The binder covered a mostly helical surface of a Bacillaceae transcriptional regulator, where polar and charged side chains near the N-terminus lie beside a stretch of small residues, aromatic rings and lysines.

Target sequence: MHNELTARQQDVLNALKKYMKENDGEAPSYRELGQELNWKSSSTVCGYLNKLKEAGYVTWREGRPRTLKVVKRRKKREAQLV

Starting design, a 65-residue minibinder: SDPIFRLIMRNPELRRAHDRLLDYLDRRIDEAERRNPGQSEEERERRAQRIMDEGEDEFKRRYFS

The two are predicted to dock like this:
Amino acid sequence: MHNELTARQQDVLNALKKYMKENDGEAPSYRELGQELNWKSSSTVCGYLNKLKEAGYVTWREGRPRTLKVVKRRKKREAQLV
Amino acid sequence: SDPIFRLIMRNPELRRAHDRLLDYLDRRIDEAERRNPGQSEEERERRAQRIMDEGEDEFKRRYFS
């Protein structure tokens, strides 16, 4: 098992990380993340973020979009893939 | 801000249908990338975008006329 995320889910995670790196750790809005991805649909952006949350890669406080963060606790788990 | 997004969030059946759509589109995009390993990054993005846009447009036609 190499990657839990699909290609599109990985694209979203990568865009989020890039945005935050370029913006001093600040989280994007759905619209700003869509602009980073060149996507028009906020519902699609939100849907992919929800899938990343369910997979354990991101978290946020409901109703507060600027609280979006990438989860880092994977360092405590042993890698079971190689 | 997105009016379709707000309508989806108000209706549990629409939320489930949209979630299923994204699962389907996501699998289609992933398969298309595996079938085209030599494509450029630009071609990968165009293909994925087309698949997503067509699926979202069909969803809108089905549920929002």

All structures were computed models of the two proteins together, so every outcome is a prediction rather than a measurement. Each trial mutated the reference, meaning the best design up to that point, and was compared with it.

## Trial 1: F5L+E56D

F5L+E56D scored about level with the starting design, which remained the reference. In binder helix 1, Leu5 covered target Tyr30, Ser43 and Cys46 as Phe5 had, and added Ser42. In helix 3, the shorter Asp56 lost the hydrogen bond from Glu56 to target Thr44. New hydrogen bonds from binder Asp2 to target Ser41, Ser42 and Ser43 may have compensated.

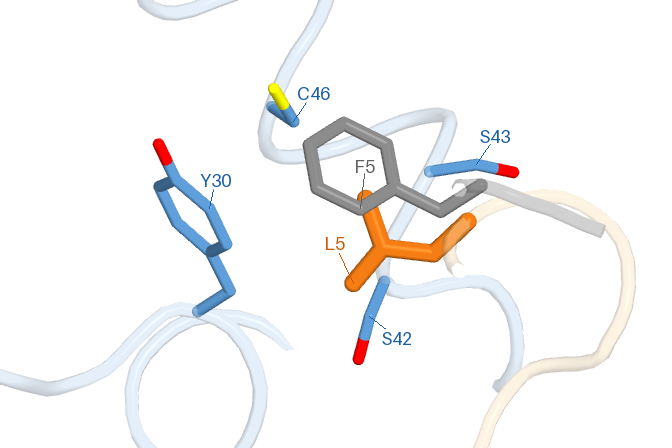
F5L beside target Tyr30, Ser43 and Cys46, with the old side chain gray, the new one orange and target residues blue. Only one of the repeated predictions is pictured each time, with dashes for its possible hydrogen bonds; the description keeps to bonds found in a majority of the models.

## Trial 2: M52Q

M52Q was superior by the score and became the reference. In helix 3, Met52 had rested against target Arg8 and Trp39. Gln52 kept the tryptophan contact, reached target Thr44 and hydrogen-bonded to Arg8. An amide with similar reach to methionine probably suited this partly polar site better.

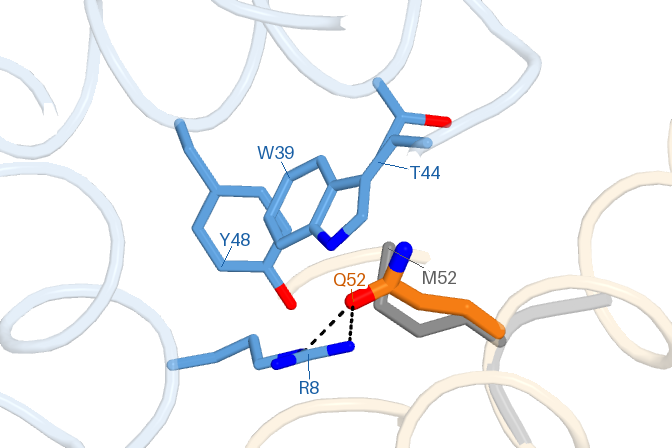
M52Q with target Arg8, Trp39, Thr44 and Tyr48.

## Trial 3: L22Y

By the score, L22Y was far inferior. Leu22, in helix 2, had lain against target Gly47, Tyr48 and Lys51. Tyr22 kept these contacts and hydrogen-bonded to target Thr44, while binder Glu56 switched from Thr44 to target Ser43. The ring may have been too bulky for this spot, displacing a useful neighbor.

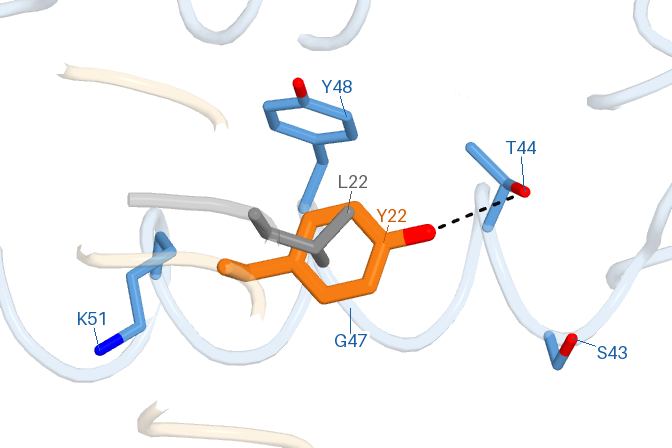
L22Y with target Thr44, Gly47, Tyr48 and Lys51.

## Trial 4: Q52S

Q52S proved far inferior by the score. Ser52 only grazed target Arg8, giving up glutamine's hydrogen bond to it and the packing against target Trp39 and Thr44. Polarity alone was apparently not enough without the length to cross the interface.

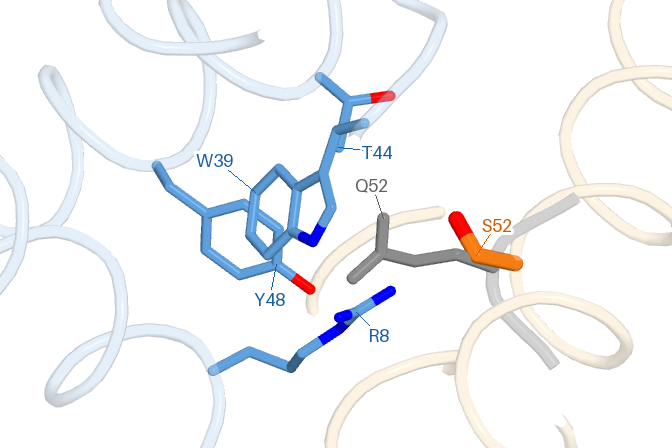
Q52S with target Arg8, Trp39 and Thr44.

## Trial 5: F5R+L22F+R44L

The score placed F5R+L22F+R44L far below the reference. Binder Arg5 stayed against target Tyr30 and Cys46 but left Ser42 and Ser43. Phe22 spread onto target Thr44, as tyrosine had. In helix 3, Leu44 gave up the salt bridge from Arg44 to target Asp11, though it also removed a positive charge near target Arg8. Any of these mutations could have contributed.

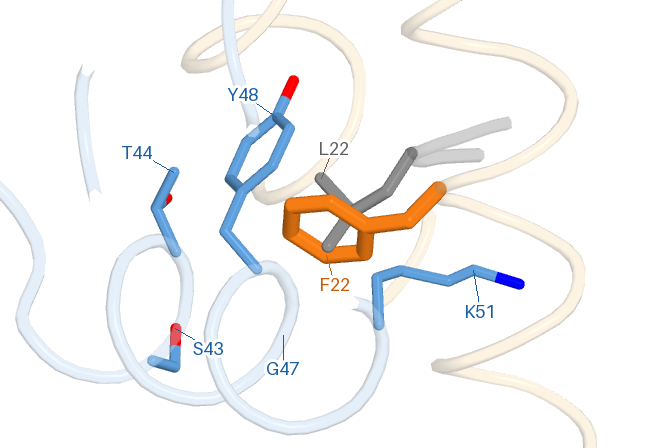
L22F with target Thr44, Gly47, Tyr48 and Lys51.

## Trial 6: I8N+D26T

I8N+D26T was inferior by the score. Asp26, in helix 2, had hydrogen-bonded to target Thr6, Gln9 and Tyr48. Thr26 merely leaned against target Gly47 and Tyr48, and the binder shifted on the surface. Binder Asn8 lost only a faint contact with target Ser43, so the missing carboxylate seemed the likelier cause, although it was not isolated.

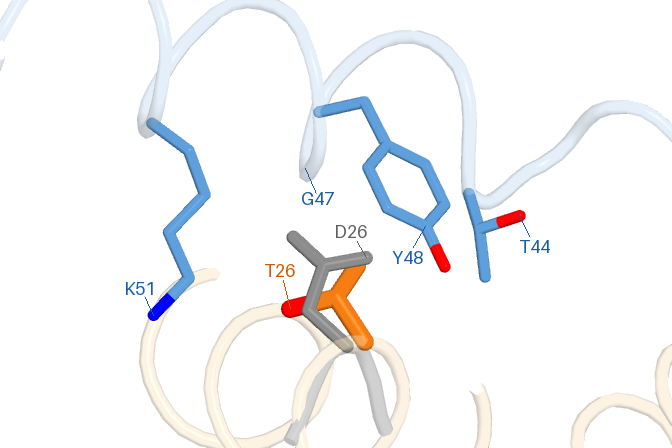
D26T near target Gly47 and Tyr48, with the old binder laid onto the new pose.

## Trial 7: M9T+D26N

With M9T+D26N, the design was far inferior by the score. Binder Asn26 kept aspartate's shape and its hydrogen bond to target Tyr48, but not those to Thr6 and Gln9, plausibly because a neutral amide is a poorer acceptor. In helix 1, Thr9 lost methionine's contact with target Cys46. The binder shifted again, and either loss may have mattered.

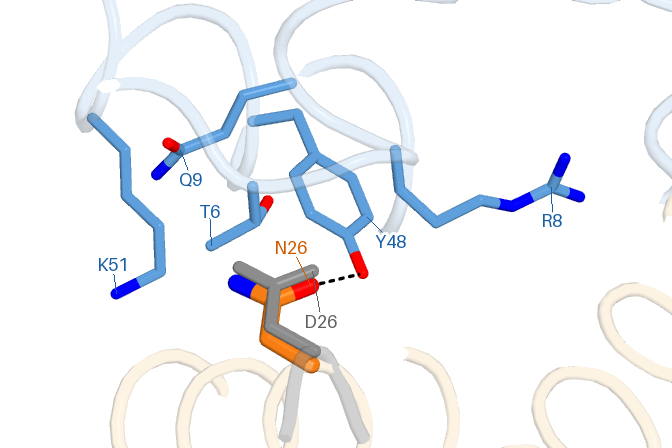
D26N with target Thr6, Gln9 and Tyr48.

## Trial 8: D26Q+D30K+E56L

D26Q+D30K+E56L came out far inferior by the score. It removed acidic binder residues that had all made hydrogen bonds: Asp26 to target Thr6, Gln9 and Tyr48, Asp30 to the backbone of target Ala7, and Glu56 to target Thr44. The variant could not be placed reliably on the target, so its contacts were unknown.

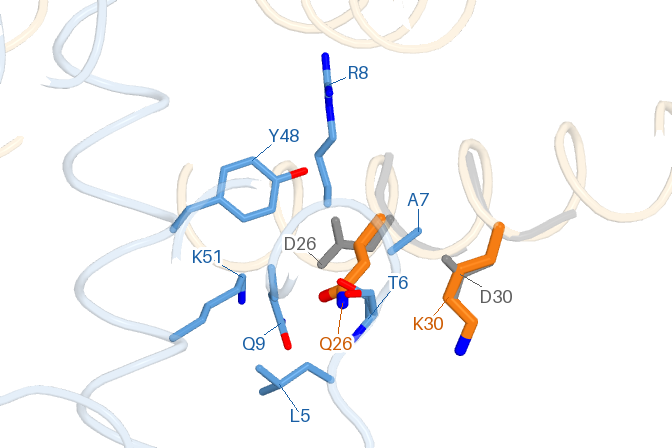
D26Q and D30K near target Thr6, Ala7, Gln9 and Tyr48, with the variant laid onto the earlier design's pose.

## Trial 9: A32E+A48I+Q52M

By the score, A32E+A48I+Q52M was far inferior to the reference. Binder position 32 had no lasting target contact before or after, and Ile48 met target Arg8 as alanine had. Met52 lay against target Trp39, Thr44 and Tyr48 but lacked glutamine's hydrogen bond to Arg8. Binder Glu45 also lost its salt bridge to that arginine, which may have been left short of polar partners.

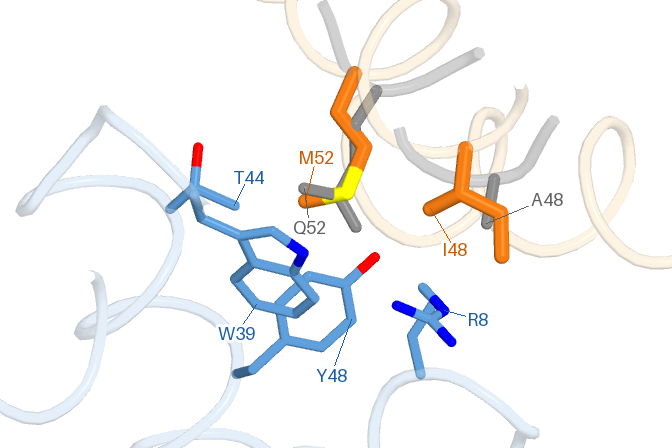
Q52M and A48I with target Arg8, Trp39, Thr44 and Tyr48.

## Trial 10: L22Q+D26Q+A48R

L22Q+D26Q+A48R was far inferior by the score. It replaced the binder's leucine over target Gly47 and Tyr48, its aspartate bonded to target Thr6, Gln9 and Tyr48, and its alanine beside target Arg8. Modelling gave no trustworthy arrangement of the complex, and the effects could not be separated.

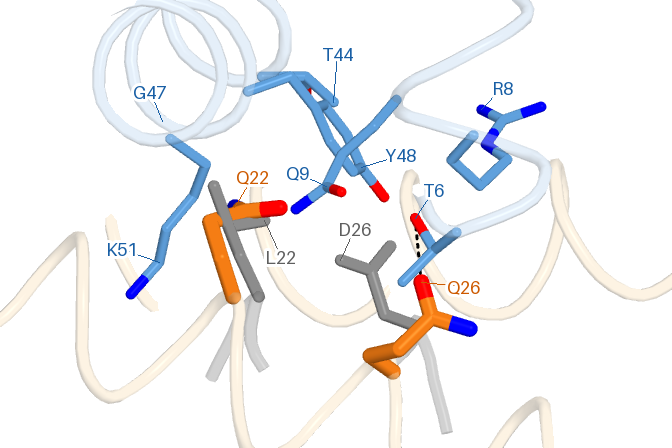
D26Q and L22Q with target Thr6, Gln9, Gly47 and Tyr48.

## Trial 11: D2S

D2S left the score essentially unchanged, and the reference stood. Asp2, in the binder's N-terminal loop, had only brushed target Ser42 and Ser43, and Ser2 made no lasting contact. The position appeared to contribute little.

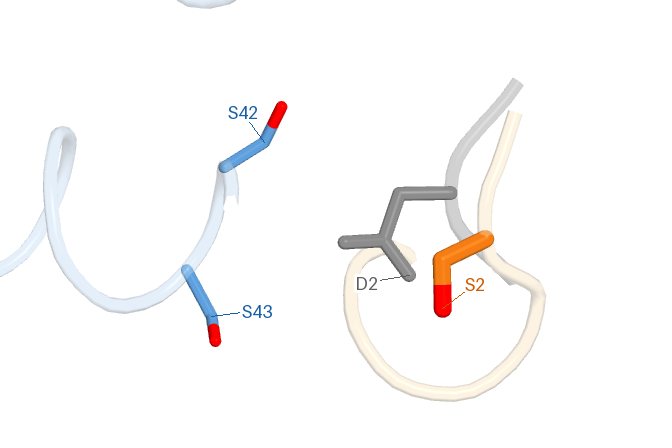
D2S with target Ser42 and Ser43.

## Trial 12: S1M+E56F

The score rated S1M+E56F inferior. Binder Phe56 traded glutamate's hydrogen bond to target Thr44 for packing against target Ser41, while Met1 lost only a marginal contact with target Arg31. A nonpolar ring may have been a poor match for this hydroxyl-rich patch, though E56F was not tried alone.

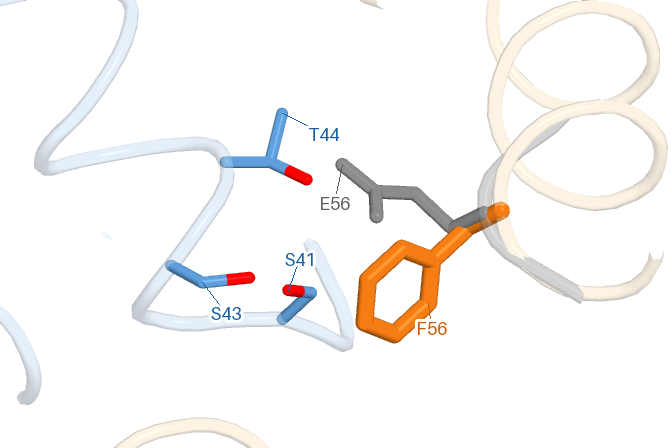
E56F with target Ser41, Ser43 and Thr44.

## Trial 13: D2S+D23N+L25I

D2S+D23N+L25I was superior by the score, and all three mutations joined Gln52 in the reference. In helix 2, Asn23 replaced aspartate's salt bridge to target Lys51 with a hydrogen bond, and Ile25 skimmed target Tyr48 as leucine had. Binder Ser2 again made no lasting contact. Since D2S alone had been neutral, the helix 2 mutations were probably involved, but the contacts did not explain the gain.

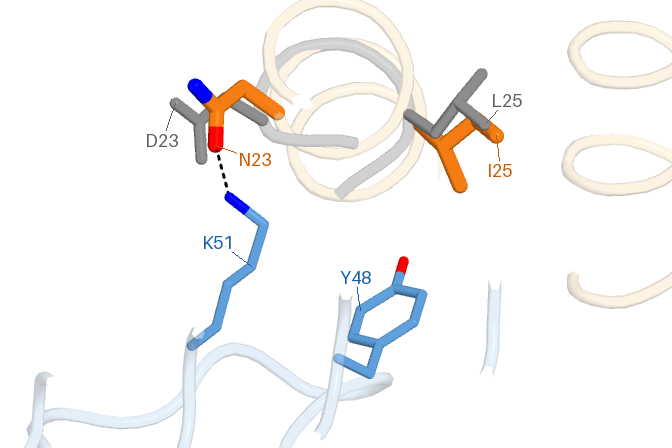
D23N and L25I with target Tyr48 and Lys51.

## Trial 14: F5Y

F5Y scored on a par with the reference and was not kept. Binder Tyr5 covered the same target residues as phenylalanine: Tyr30, Ser42, Ser43 and Cys46. Elsewhere, binder Asp53 gained a salt bridge to target Lys40, while binder Gln49 lost its hydrogen bond to target Arg8.

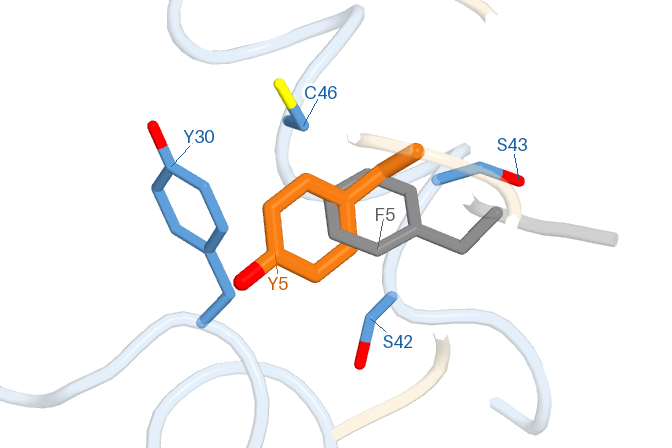
F5Y with target Tyr30, Ser42, Ser43 and Cys46.

## Trial 15: Q52M

On its own, Q52M was inferior by the score. Binder Met52 still touched target Trp39 but lost the hydrogen bond to target Arg8, and binder Asp26 let go of its bonds to target Thr6 and Gln9. This mirrored trial 2 and supported the inference that position 52 benefited from an amide within reach of Arg8.

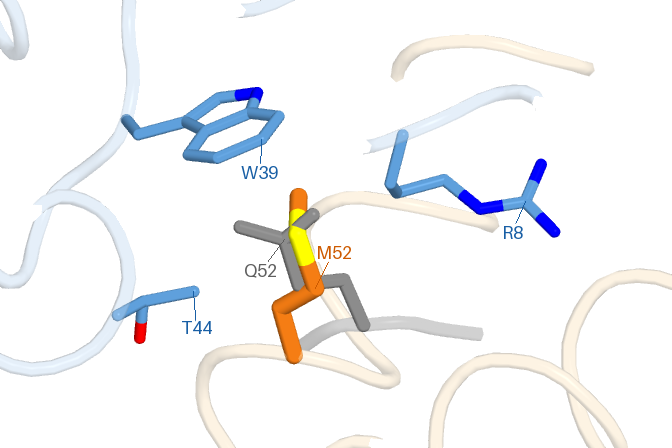
Q52M with target Arg8, Trp39 and Thr44.

## Trial 16: G38N+A48R

By the score, G38N+A48R was superior, and it became the reference. In helix 3, Ala48 had scarcely reached target Arg8. Arg48 lay against it and formed a salt bridge with target Asp11, which may have outweighed the closeness of the positive charges. Binder Asn38 sat in a loop and, like glycine, had no lasting target contact, though an effect on the loop could not be excluded.

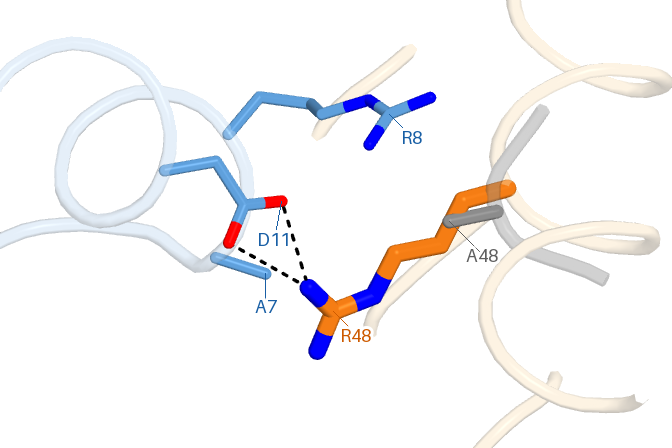
A48R with target Ala7, Arg8 and Asp11.

## Trial 17: I4R+F5Y

I4R+F5Y made no real difference to the score and was not carried forward. Neither Ile4 nor Arg4 of the binder engaged the target steadily. Binder Tyr5 stayed on target Ser43 and Cys46 and exchanged the Tyr30 contact for a hydrogen bond to target Asn50, apparently an even trade.

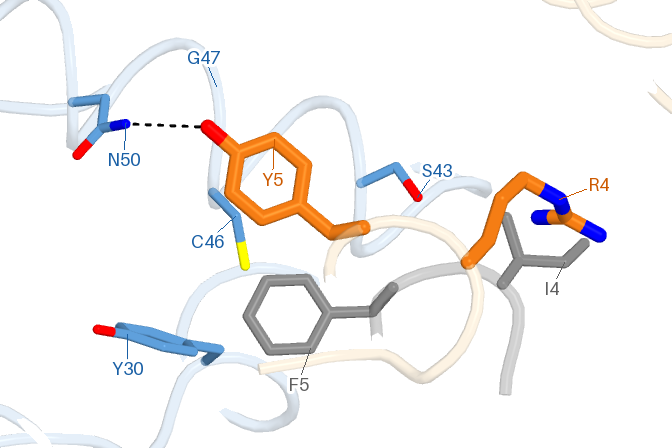
F5Y and I4R with target Tyr30, Ser43, Cys46 and Asn50.

## The final design

The best design came from trial 16. It carried D2S+D23N+L25I+G38N+A48R+M52Q, was far superior to the start by the score, and had a confidently predicted interface.

Final sequence: SSPIFRLIMRNPELRRAHDRLLNYIDRRIDEAERRNPNQSEEERERRRQRIQDEGEDEFKRRYFS

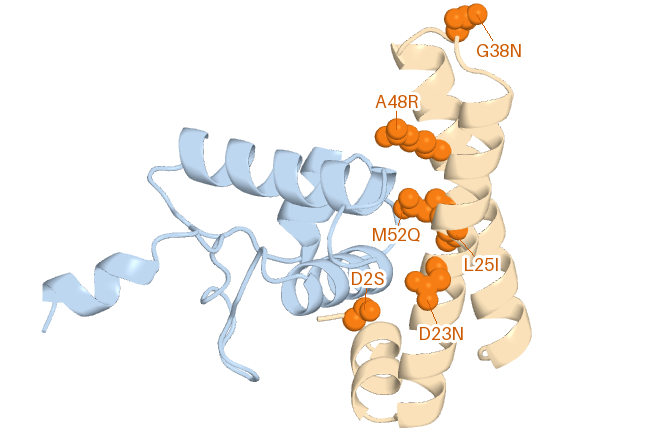
The whole final complex, with the target pale blue, the binder pale orange and side chains that differ from the start as orange spheres.

## What this target wants from a binder

On binder helix 2, the predictions favored leucine at 22 against target Gly47, Tyr48 and Lys51, and aspartate at 26 to accept hydrogen bonds from target Thr6 and Tyr48. Binder Asp19 and Asn23 supplied polar partners for Lys51.

On helix 3, they favored long polar side chains around target Arg8. The evidence was clearest for binder Gln52, which was accompanied by Glu45 and Gln49. Binder Arg48, reaching target Asp11, and Glu56, bonded to target Thr44, also belonged to the favored design, though neither was tested alone. On helix 1, position 5 accepted phenylalanine or tyrosine over target Ser43 and Cys46, and leucine in a double mutant.

The predictions argued against an aromatic ring at 22 and against serine or methionine at 52. Every variant that replaced Asp26 or put a hydrophobic residue at 56 was also inferior, always alongside other mutations, so both changes are probably best avoided.